The starting design is an antibody Fv modelled against the glutamine-binding lipoprotein GlnH from Actinomycetes. Every structure and outcome here is a computational prediction, untested by experiment.

Target sequence: MARDIFGVPSHVEYRILSAAERVTALQKSQVDIVVKTMSITCERRKLVNFSTVYLDANQRILAPRDSPITKVSDLSGKRVCVARGTTSLRRIREIAPPPVIVSVVNWADCLVALQQREIDAVSTDDTILAGLVEEDPYLHIVGPDMADQPYGVGINLDNTGLVRFVNGTLERIRNDGTWNTLYRKWLTVLGPAPAPPTPRYVD

Starting design: VH: QVQLQQPGAELVKPGASVKLSCKASGYDFTELDIHWVKQRPGRGLEWIGRIYPGAGVTAYNEKFKSKATLTVDKPSSTAYMALSSLTSADSAVYYCARLNEDYYPAFDYWGQGTTLTVSS VL: QAVVTQESALTTSPGETVTLTCRSSTGAVARGNLPNWVQEKPDHLFTGLIGGTTNRIPGVPARFSGSLIGDKAALTITGGQTEDEAIYFCALFLDSNWVFGGGTKLTVL

Predicted structure:
């Protein structure tokens, strides 16, 4: 993306944001774009613009390999960790009977809580869980797809020109094999690379 | 200015049913669980159950599963607990409380309680 | 059936430190039991103090602190004040249920 704007990839300033800070940072123009696992939702579309979908993730469960938790109904009455300001909360709250939610700042804090046996499971996007499994191979991803998590690049509502530019870059990446190369490099723990997501433009 | 408002008292006859209310204000009612708790003198507090107002999903203490039914009315931001087949053992103060997960789950705000008297 | 046990009554004086404890019949209390502390003042005025063992709810005075001591959850009031005279309840998450203790009546003389 930086290469398309500046002709070299080095003209990017990176800022670390929590999941809860992403929308506010875009609204206050503290950052130009957010690419951090940001799911497109109707609620978020009222607050920020999004690019087309660049990755279809799905919500699943992380638990210890010796845990009896293997499916969604096994979460009932359990302690489930989620990060504040993420889409994972809504699906977890809808489980009947509901689990107890433990809310933390970052997904890494859920990993620590699971390792210390303060909670029973983590539930979030399979892409995020893949990163947590890489940190602790005693853990594994279980259960079915629970909720679609289409990722888009977040952009300030006032910058429609940047939305069009980002969409153009994503289309090039989908078409020139770069998307498949990046998926195979980072996400093969989830299985073979699927087809790149078809672009879904937001009105 | 989170508030949970409950009626002060209800008087009902044995065998009847009652529907106790808990009106929430000062926050998004659909976001956080409402819990119900029973208090009798000398018996401490008993957890009855919980409801997530966003989806209406419930969990109950097994002791109260045949006694209590939890519901919500989203437009009025009101949680309800219906108690059936009332006896003198149901005479108590009933509280609603909010569970907030930001403090590694905490019962942060409580209603003032409804005193239920079951008497002929 | 899990039982949560608290001291029935404690007496302290203004300026002194007092510790209330909360024991589970199911075993040692751990952070995963999500210990909560709640204060009841006269006329059924309930106020949350502590969640998740140590997390003080905003607006709660700093003299209130939560911890684990041995096999128990604990609420410590450092430099107690006359307005701290109340009943204090502990709640633990045990076997997929919230279980409250019988409450500790704290008298400040």
């Amino acid at each position: 993306m930086a290469r398309d704007i500046f002709g070299v990839p080095s003209h990017v300033e990176y800022r670390i944001l929590s999941a809860a800070e992403r929308v506010t940072a875009l609204q206050k123009s503290q950052v130009d774009i957010v690419v951090k696992t940001m799911s497109i939702t109707c609620e978020r579309r009222k607050l920020v613009n999004f690019s087309t979908v660049y990755l279809d993730a799905n919500q699943r469960i992380l638990a210890p390999r010796d845990s009896p938790i293997t499916k969604v109904s096994d979460l009932s009455g359990k302690r489930v960790c989620v990060a504040r300001g993420t889409t994972s909360l809504r699906r977890i709250r809808e489980i009947a009977p509901p689990p107890v939610i433990v809310s933390v700042v970052n997904w890494a804090d859920c990993l620590v809580a699971l390792q210390q046996r303060e909670i029973d499971a983590v539930s979030t996007d399979d892409t995020i869980l893949a990163g947590l499994v890489e940190e602790d191979p005693y853990l594994h991803i279980v259960g079915p797809d629970m909720a679609d998590q289409p990722y888009g690049v977040g952009i300030n509502l006032d910058n429609t020109g940047l939305v069009r530019f980002v969409n153009g870059t994503l289309e090039r990446i989908r078409n020139d094999g770069t998307w498949n190369t990046l998926y195979r490099k980072w996400l093969t723990v989830l299985g073979p690379a699927p087809a790149p997501p078809t672009p879904r433009y937001v009105d | 200015q989170v508030q949970l408002q409950q009626p002060g008292a209800e008087l009902v006859k044995p065998g009847a049913s009652v529907k106790l209310s808990c009106k929430a204000s000062g926050y998004d009612f659909t976001e956080l669980d409402i819990h119900w708790v029973k208090q009798r003198p000398g018996r401490g507090l008993e957890w009855i159950g919980r409801i997530y107002p966003g989806a209406g999903v419930t969990a109950y203490n097994e002791k109260f599963k045949s006694k209590a039914t939890l519901t919500v009315d989203k437009p009025s931001s009101t949680a309800y607990m219906a108690l059936s087949s009332l006896t003198s053992a149901d005479s108590a103060v009933y509280y609603c409380a909010r569970l907030n997960e930001d403090y590694y789950p905490a019962f942060d705000y409580w209603g003032q309680g409804t005193t239920l008297t079951v008497s002929s | 059936q899990a039982v949560v046990t608290q001291e029935s009554a404690l007496t302290t004086s203004p300026g002194e430190t007092v510790t209330l404890t909360c024991r589970s019949s199911t075993g040692a209390v751990a952070r995963g039991n999500l210990p909560n502390w709640v204060q009841e003042k006269p006329d059924h005025l309930f106020t949350g103090l502590i969640g998740g063992t140590t997390n003080r709810i905003p607006g709660v005075p700093a003299r209130f602190s939560g911890s684990l001591i041995g096999d128990k959850a604990a609420l410590t009031i450092t430099g107690g004040q006359t307005e701290d005279e109340a009943i204090y309840f502990c709640a633990l998450f045990l076997d997929s249920n919230w279980v409250f203790g019988g409450g500790t009546k704290l008298t400040v003389l």

H: and L: mark heavy- and light-chain residues, numbered sequentially along each chain, and target residues have no prefix. CDR-H3 lies along the target's V100–V104 strand, with salt bridges to R84 and R93. CDR-H2 covers R93 and the loop around P98, while the light chain meets G77, R79, V100 and E118. This design is the first baseline, and each step is compared with the best design so far.

## Step 1: H:101

What happens with E to D at position H:101, where the glutamate forms a salt bridge with R93 and rests on I101?

Predicted affinity increases, and this becomes the baseline. Aspartate keeps both contacts. Being one carbon shorter, it may hold the charge in place with less flexibility.

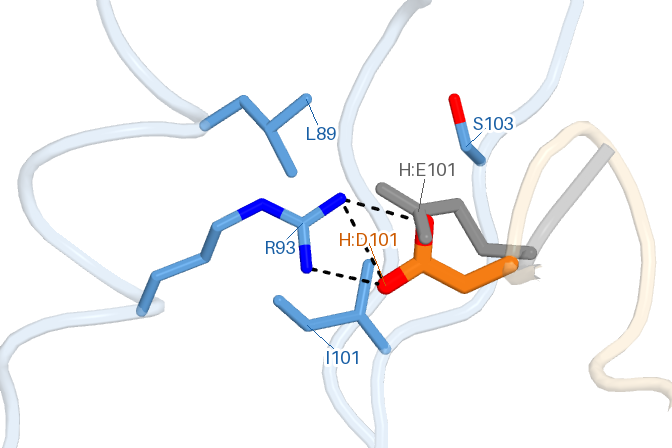
E to D at H:101 near R93, I101 and S103, with the old side chain gray, the new one orange and target residues blue. Throughout, dashed lines are the polar contacts of just the one model drawn; the text counts only contacts that most of the models share.

## Step 2: H:102

H:D102 lies against R84 and pairs with its charge. How does D to S at position H:102 fare?

The swap is computed to be unfavorable. Serine makes only a backbone hydrogen bond to R84. H:Y103 also loses its backbone bond to S103, and H:Y104 its contacts with V102 and E118, although L:L34 reaches V102. In this setting, the swap seems to unsettle the loop.

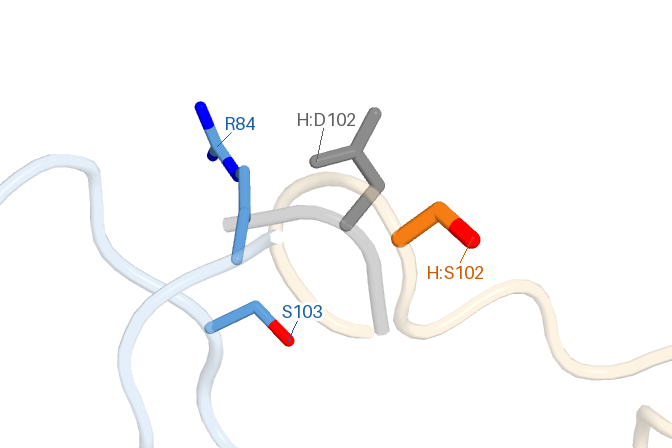
D to S at H:102, with R84 and S103.

## Step 3: H:57 and L:96

H:V57 sits on A96 and P98, and L:S96 hydrogen-bonds to the backbone of G77. What follows from V to D at position H:57 with S to Q at position L:96?

The pair is predicted to be severely damaging, and no reliable binding arrangement emerges. A charge against a nonpolar patch could be costly, as could a longer side chain beside G77, but the two effects cannot be separated.

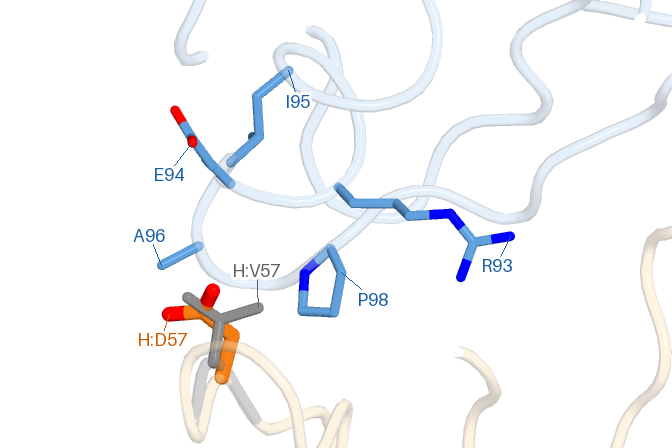
V to D at H:57, with E94, A96 and P98.

## Step 4: L:93

In CDR-L3, L:F93 presses against R79 and V100. What does F to V at position L:93 do?

Predicted affinity decreases. Valine still meets V100 but appears too short to reach R79. Elsewhere, the salt bridge to R84 and polar contacts with E118 disappear, and new contacts with R90 and V102 evidently do not compensate.

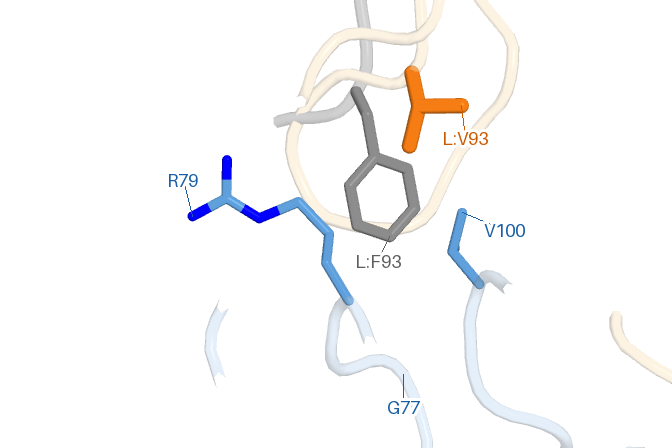
F to V at L:93, with G77, R79 and V100.

## Step 5: L:54 and L:97

Neither L:T54 nor L:N97 touches the target consistently. What comes of T to S at position L:54 with N to L at position L:97?

Together they are predicted to be harmful. The new residues also stay off the target, so contacts do not explain the result.

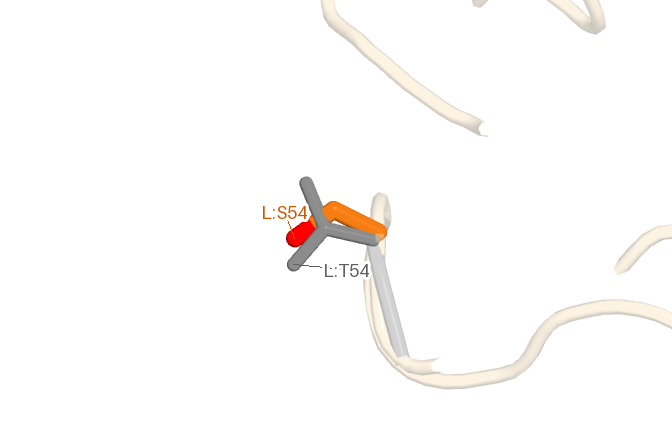
T to S at L:54, with no target residue close enough to draw.

## Step 6: L:32 and L:93

L:G32 makes a backbone hydrogen bond to R79, which L:F93 also covers along with V100. What is the effect of G to S at position L:32 with F to S at position L:93?

The combination is computed to be highly unfavorable, and the Fv cannot be placed with confidence. Losing nonpolar bulk at L:93 is a plausible cause, given step 4, though the glycine swap may contribute.

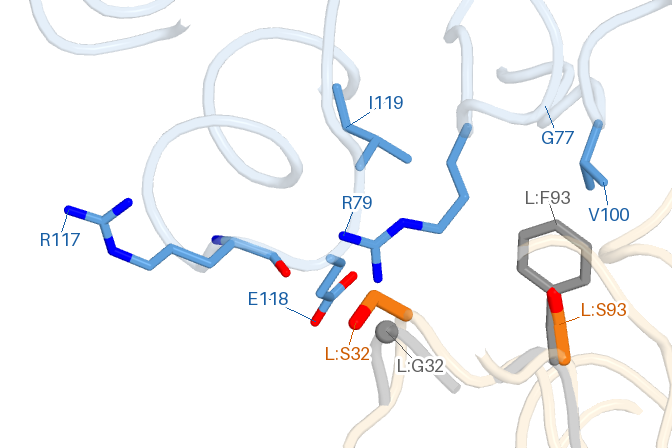
G to S at L:32 and F to S at L:93, laid onto the earlier design's pose near R79, V100 and E118.

## Step 7: H:103

H:Y103 forms a backbone-to-backbone hydrogen bond with S103 and leans on V104. How does Y to I at position H:103 compare?

This swap is predicted to be damaging. Isoleucine only grazes R84, both old contacts vanish, and H:Y104 loses its bond to E118, despite added packing on V102 nearby. A side chain that branches close to the backbone may fit poorly here.

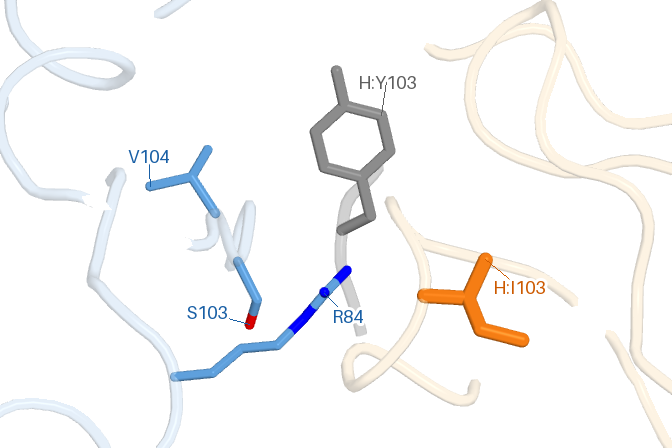
Y to I at H:103, with R84, S103 and V104.

## Step 8: H:52 and H:104

H:Y52 lies against R93, while H:Y104 touches V102 and hydrogen-bonds to E118. What about Y to L at position H:52 with Y to F at position H:104?

Predicted affinity falls. Leucine still meets R93, and phenylalanine touches V102 and E118 without the hydrogen bond. H:P105 gains V102, while H:A59 leaves P98. Both replacements are smaller and may fill their sites less well, but either could be responsible.

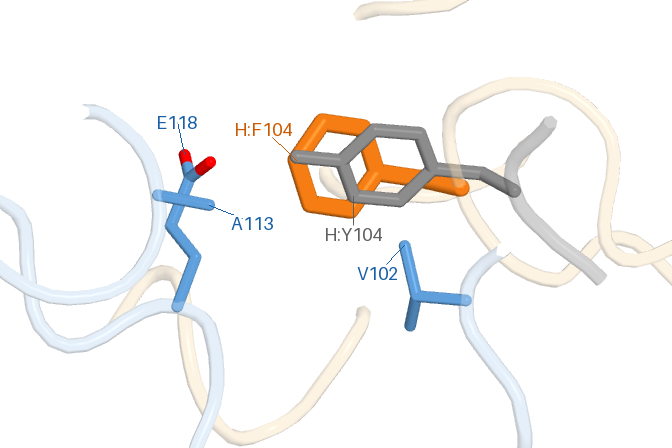
Y to F at H:104, with V102, A113 and E118.

## Step 9: L:32

L:G32 holds R79 through a backbone hydrogen bond. What results from G to Y at position L:32?

The change is computed to be unfavorable. Tyrosine keeps the bond and adds packing on R79 and E118, but L:L34 loses R79. The ring may displace a useful neighbor or strain a loop suited to glycine.

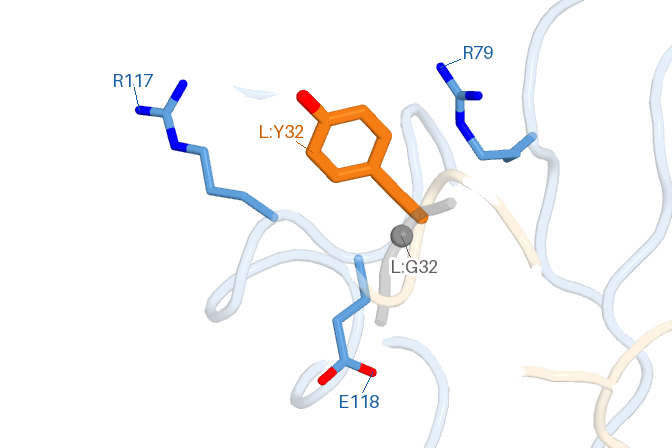
G to Y at L:32, with R79, R117 and E118.

## Step 10: H:52 and L:33

H:Y52 rests on R93, and L:N33 just brushes R79. How do Y to H at position H:52 and N to H at position L:33 fare together?

They are predicted to be harmless but bring no clear gain, so the baseline stays. Each histidine reproduces the old contact, suggesting that a smaller ring can serve against R93.

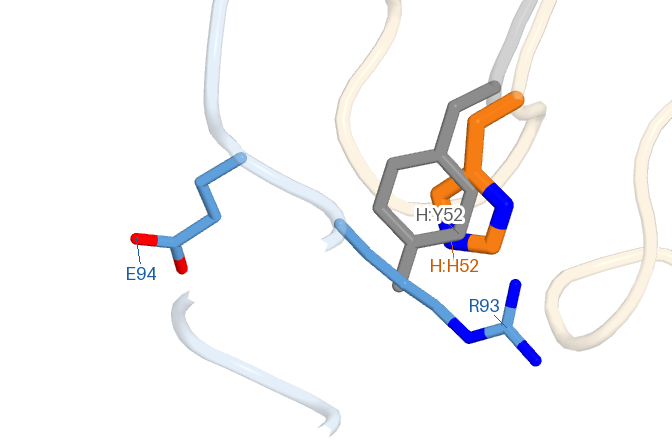
Y to H at H:52, with R93 and E94.

## Step 11: H:103 and L:93

H:Y103 engages S103 and V104, and L:F93 covers R79 and V100. What happens with Y to F at position H:103 and F to L at position L:93?

The pair is predicted to be tolerated, ranking about level with the baseline, which is retained. Phenylalanine keeps the S103 bond and shifts its packing to V105, and H:P105 gains V102. Leucine reaches both R79 and V100, as valine did not. The tyrosine hydroxyl and the ring at L:93 both look dispensable.

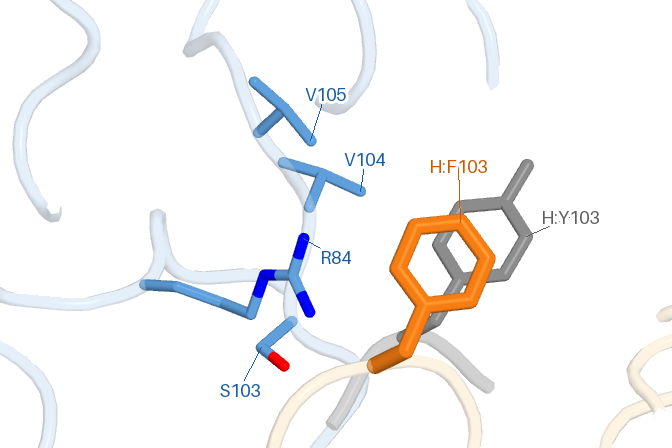
Y to F at H:103, with S103, V104 and V105.

## Step 12: H:103

The baseline's H:Y103 still bonds to S103 and rests on V104. What does Y to Q at position H:103 do?

Predicted affinity drops. Glutamine preserves the backbone bond but loses the packing. Taken with isoleucine and phenylalanine, this suggests that the position prefers an aromatic ring.

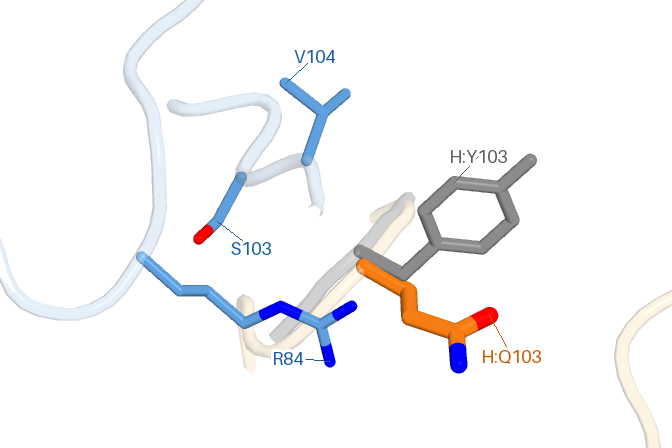
Y to Q at H:103, with R84, S103 and V104.

## Step 13: H:50 and H:102

H:R50 hydrogen-bonds to the backbone of P98 and P99 and touches P98 and V100, while H:D102 pairs with R84. What follows from R to F at position H:50 with D to S at position H:102?

The combination is predicted to be advantageous, and both swaps enter the baseline. Phenylalanine rests on P98, and serine makes a backbone bond to R84. H:P105 gains V102 and H:A59 loses P98, but the CDR-H3 contacts lost in step 2 survive.

Since serine alone was unfavorable, phenylalanine appears to make the difference, perhaps because a ring suits proline better than a partly buried charge does. It was not tried without the serine.

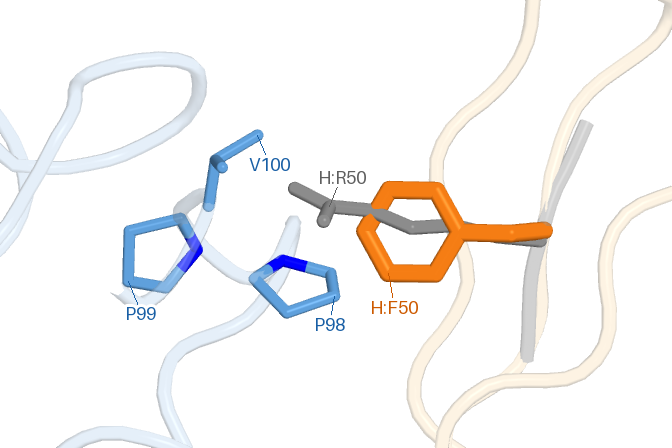
R to F at H:50, with P98, P99 and V100.

## Step 14: H:104

H:Y104 touches V102 and hydrogen-bonds to E118. How does Y to W at position H:104 compare?

The swap is predicted to be helpful and is carried forward. Tryptophan gives up the E118 bond but spans V102 and A113, and H:A59 returns to P98. Broader nonpolar coverage probably outweighs the bond, a gain that the smaller phenylalanine of step 8 could not offer.

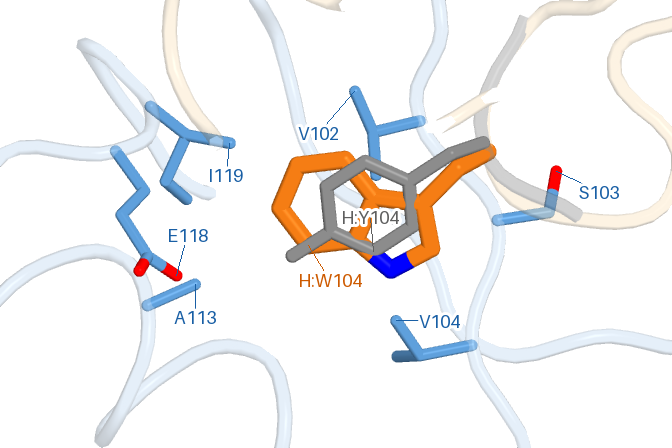
Y to W at H:104, with V102, A113 and E118.

## Step 15: H:105

H:P105 sits against V102. What comes of P to F at position H:105?

Predicted affinity decreases sharply, and the baseline stands. Phenylalanine touches V100, I101 and V102, and new polar contacts form with R84 and E118. However, H:D101 loses I101, and both H:D101 and H:Y103 lose their backbone bonds to S103. Added bulk or the loss of proline's rigidity likely pulls the loop out of line with the strand.

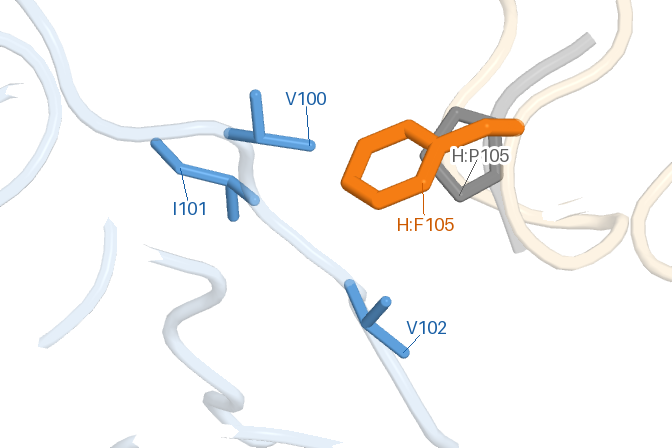
P to F at H:105, with V100, I101 and V102.

## The resulting design

The best design comes from step 14 and carries four heavy-chain swaps: R to F at H:50, E to D at H:101, D to S at H:102 and Y to W at H:104. It is computed to be far more favorable than the start, with a moderately confident interface.

Final design: VH: QVQLQQPGAELVKPGASVKLSCKASGYDFTELDIHWVKQRPGRGLEWIGFIYPGAGVTAYNEKFKSKATLTVDKPSSTAYMALSSLTSADSAVYYCARLNDSYWPAFDYWGQGTTLTVSS VL: QAVVTQESALTTSPGETVTLTCRSSTGAVARGNLPNWVQEKPDHLFTGLIGGTTNRIPGVPARFSGSLIGDKAALTITGGQTEDEAIYFCALFLDSNWVFGGGTKLTVL

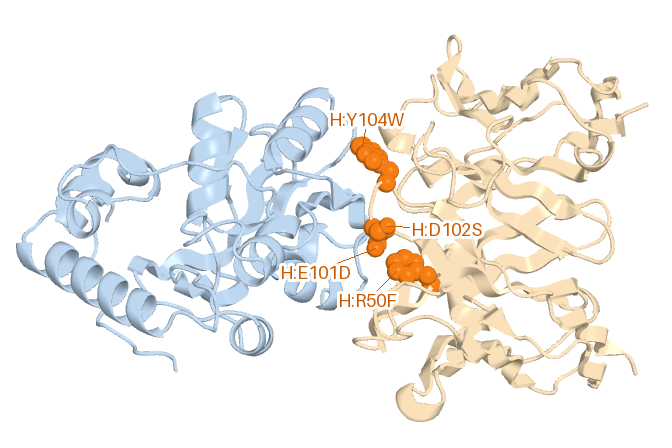
The final complex, with the target pale blue, the binder pale orange and side chains that differ from the start as orange spheres.

## What the target wants

The predictions favor a CDR-H3 that stays bonded to S103 through its backbone. It does best with a short acid at H:101 facing R93, an aromatic ring at H:103, tryptophan at H:104 over V102 and A113, and proline at H:105. Around P98, they favor nonpolar residues, with valine at H:57 and phenylalanine at H:50, the latter alongside serine at H:102. In the light chain, they favor glycine at L:32 and phenylalanine or leucine at L:93, spanning R79 and V100.

They argue against small residues at L:93, nonaromatic ones at H:103 and serine at H:102 on its own. Bulk at L:32 or H:105 is also best avoided, since the extra contacts come at the expense of neighboring ones.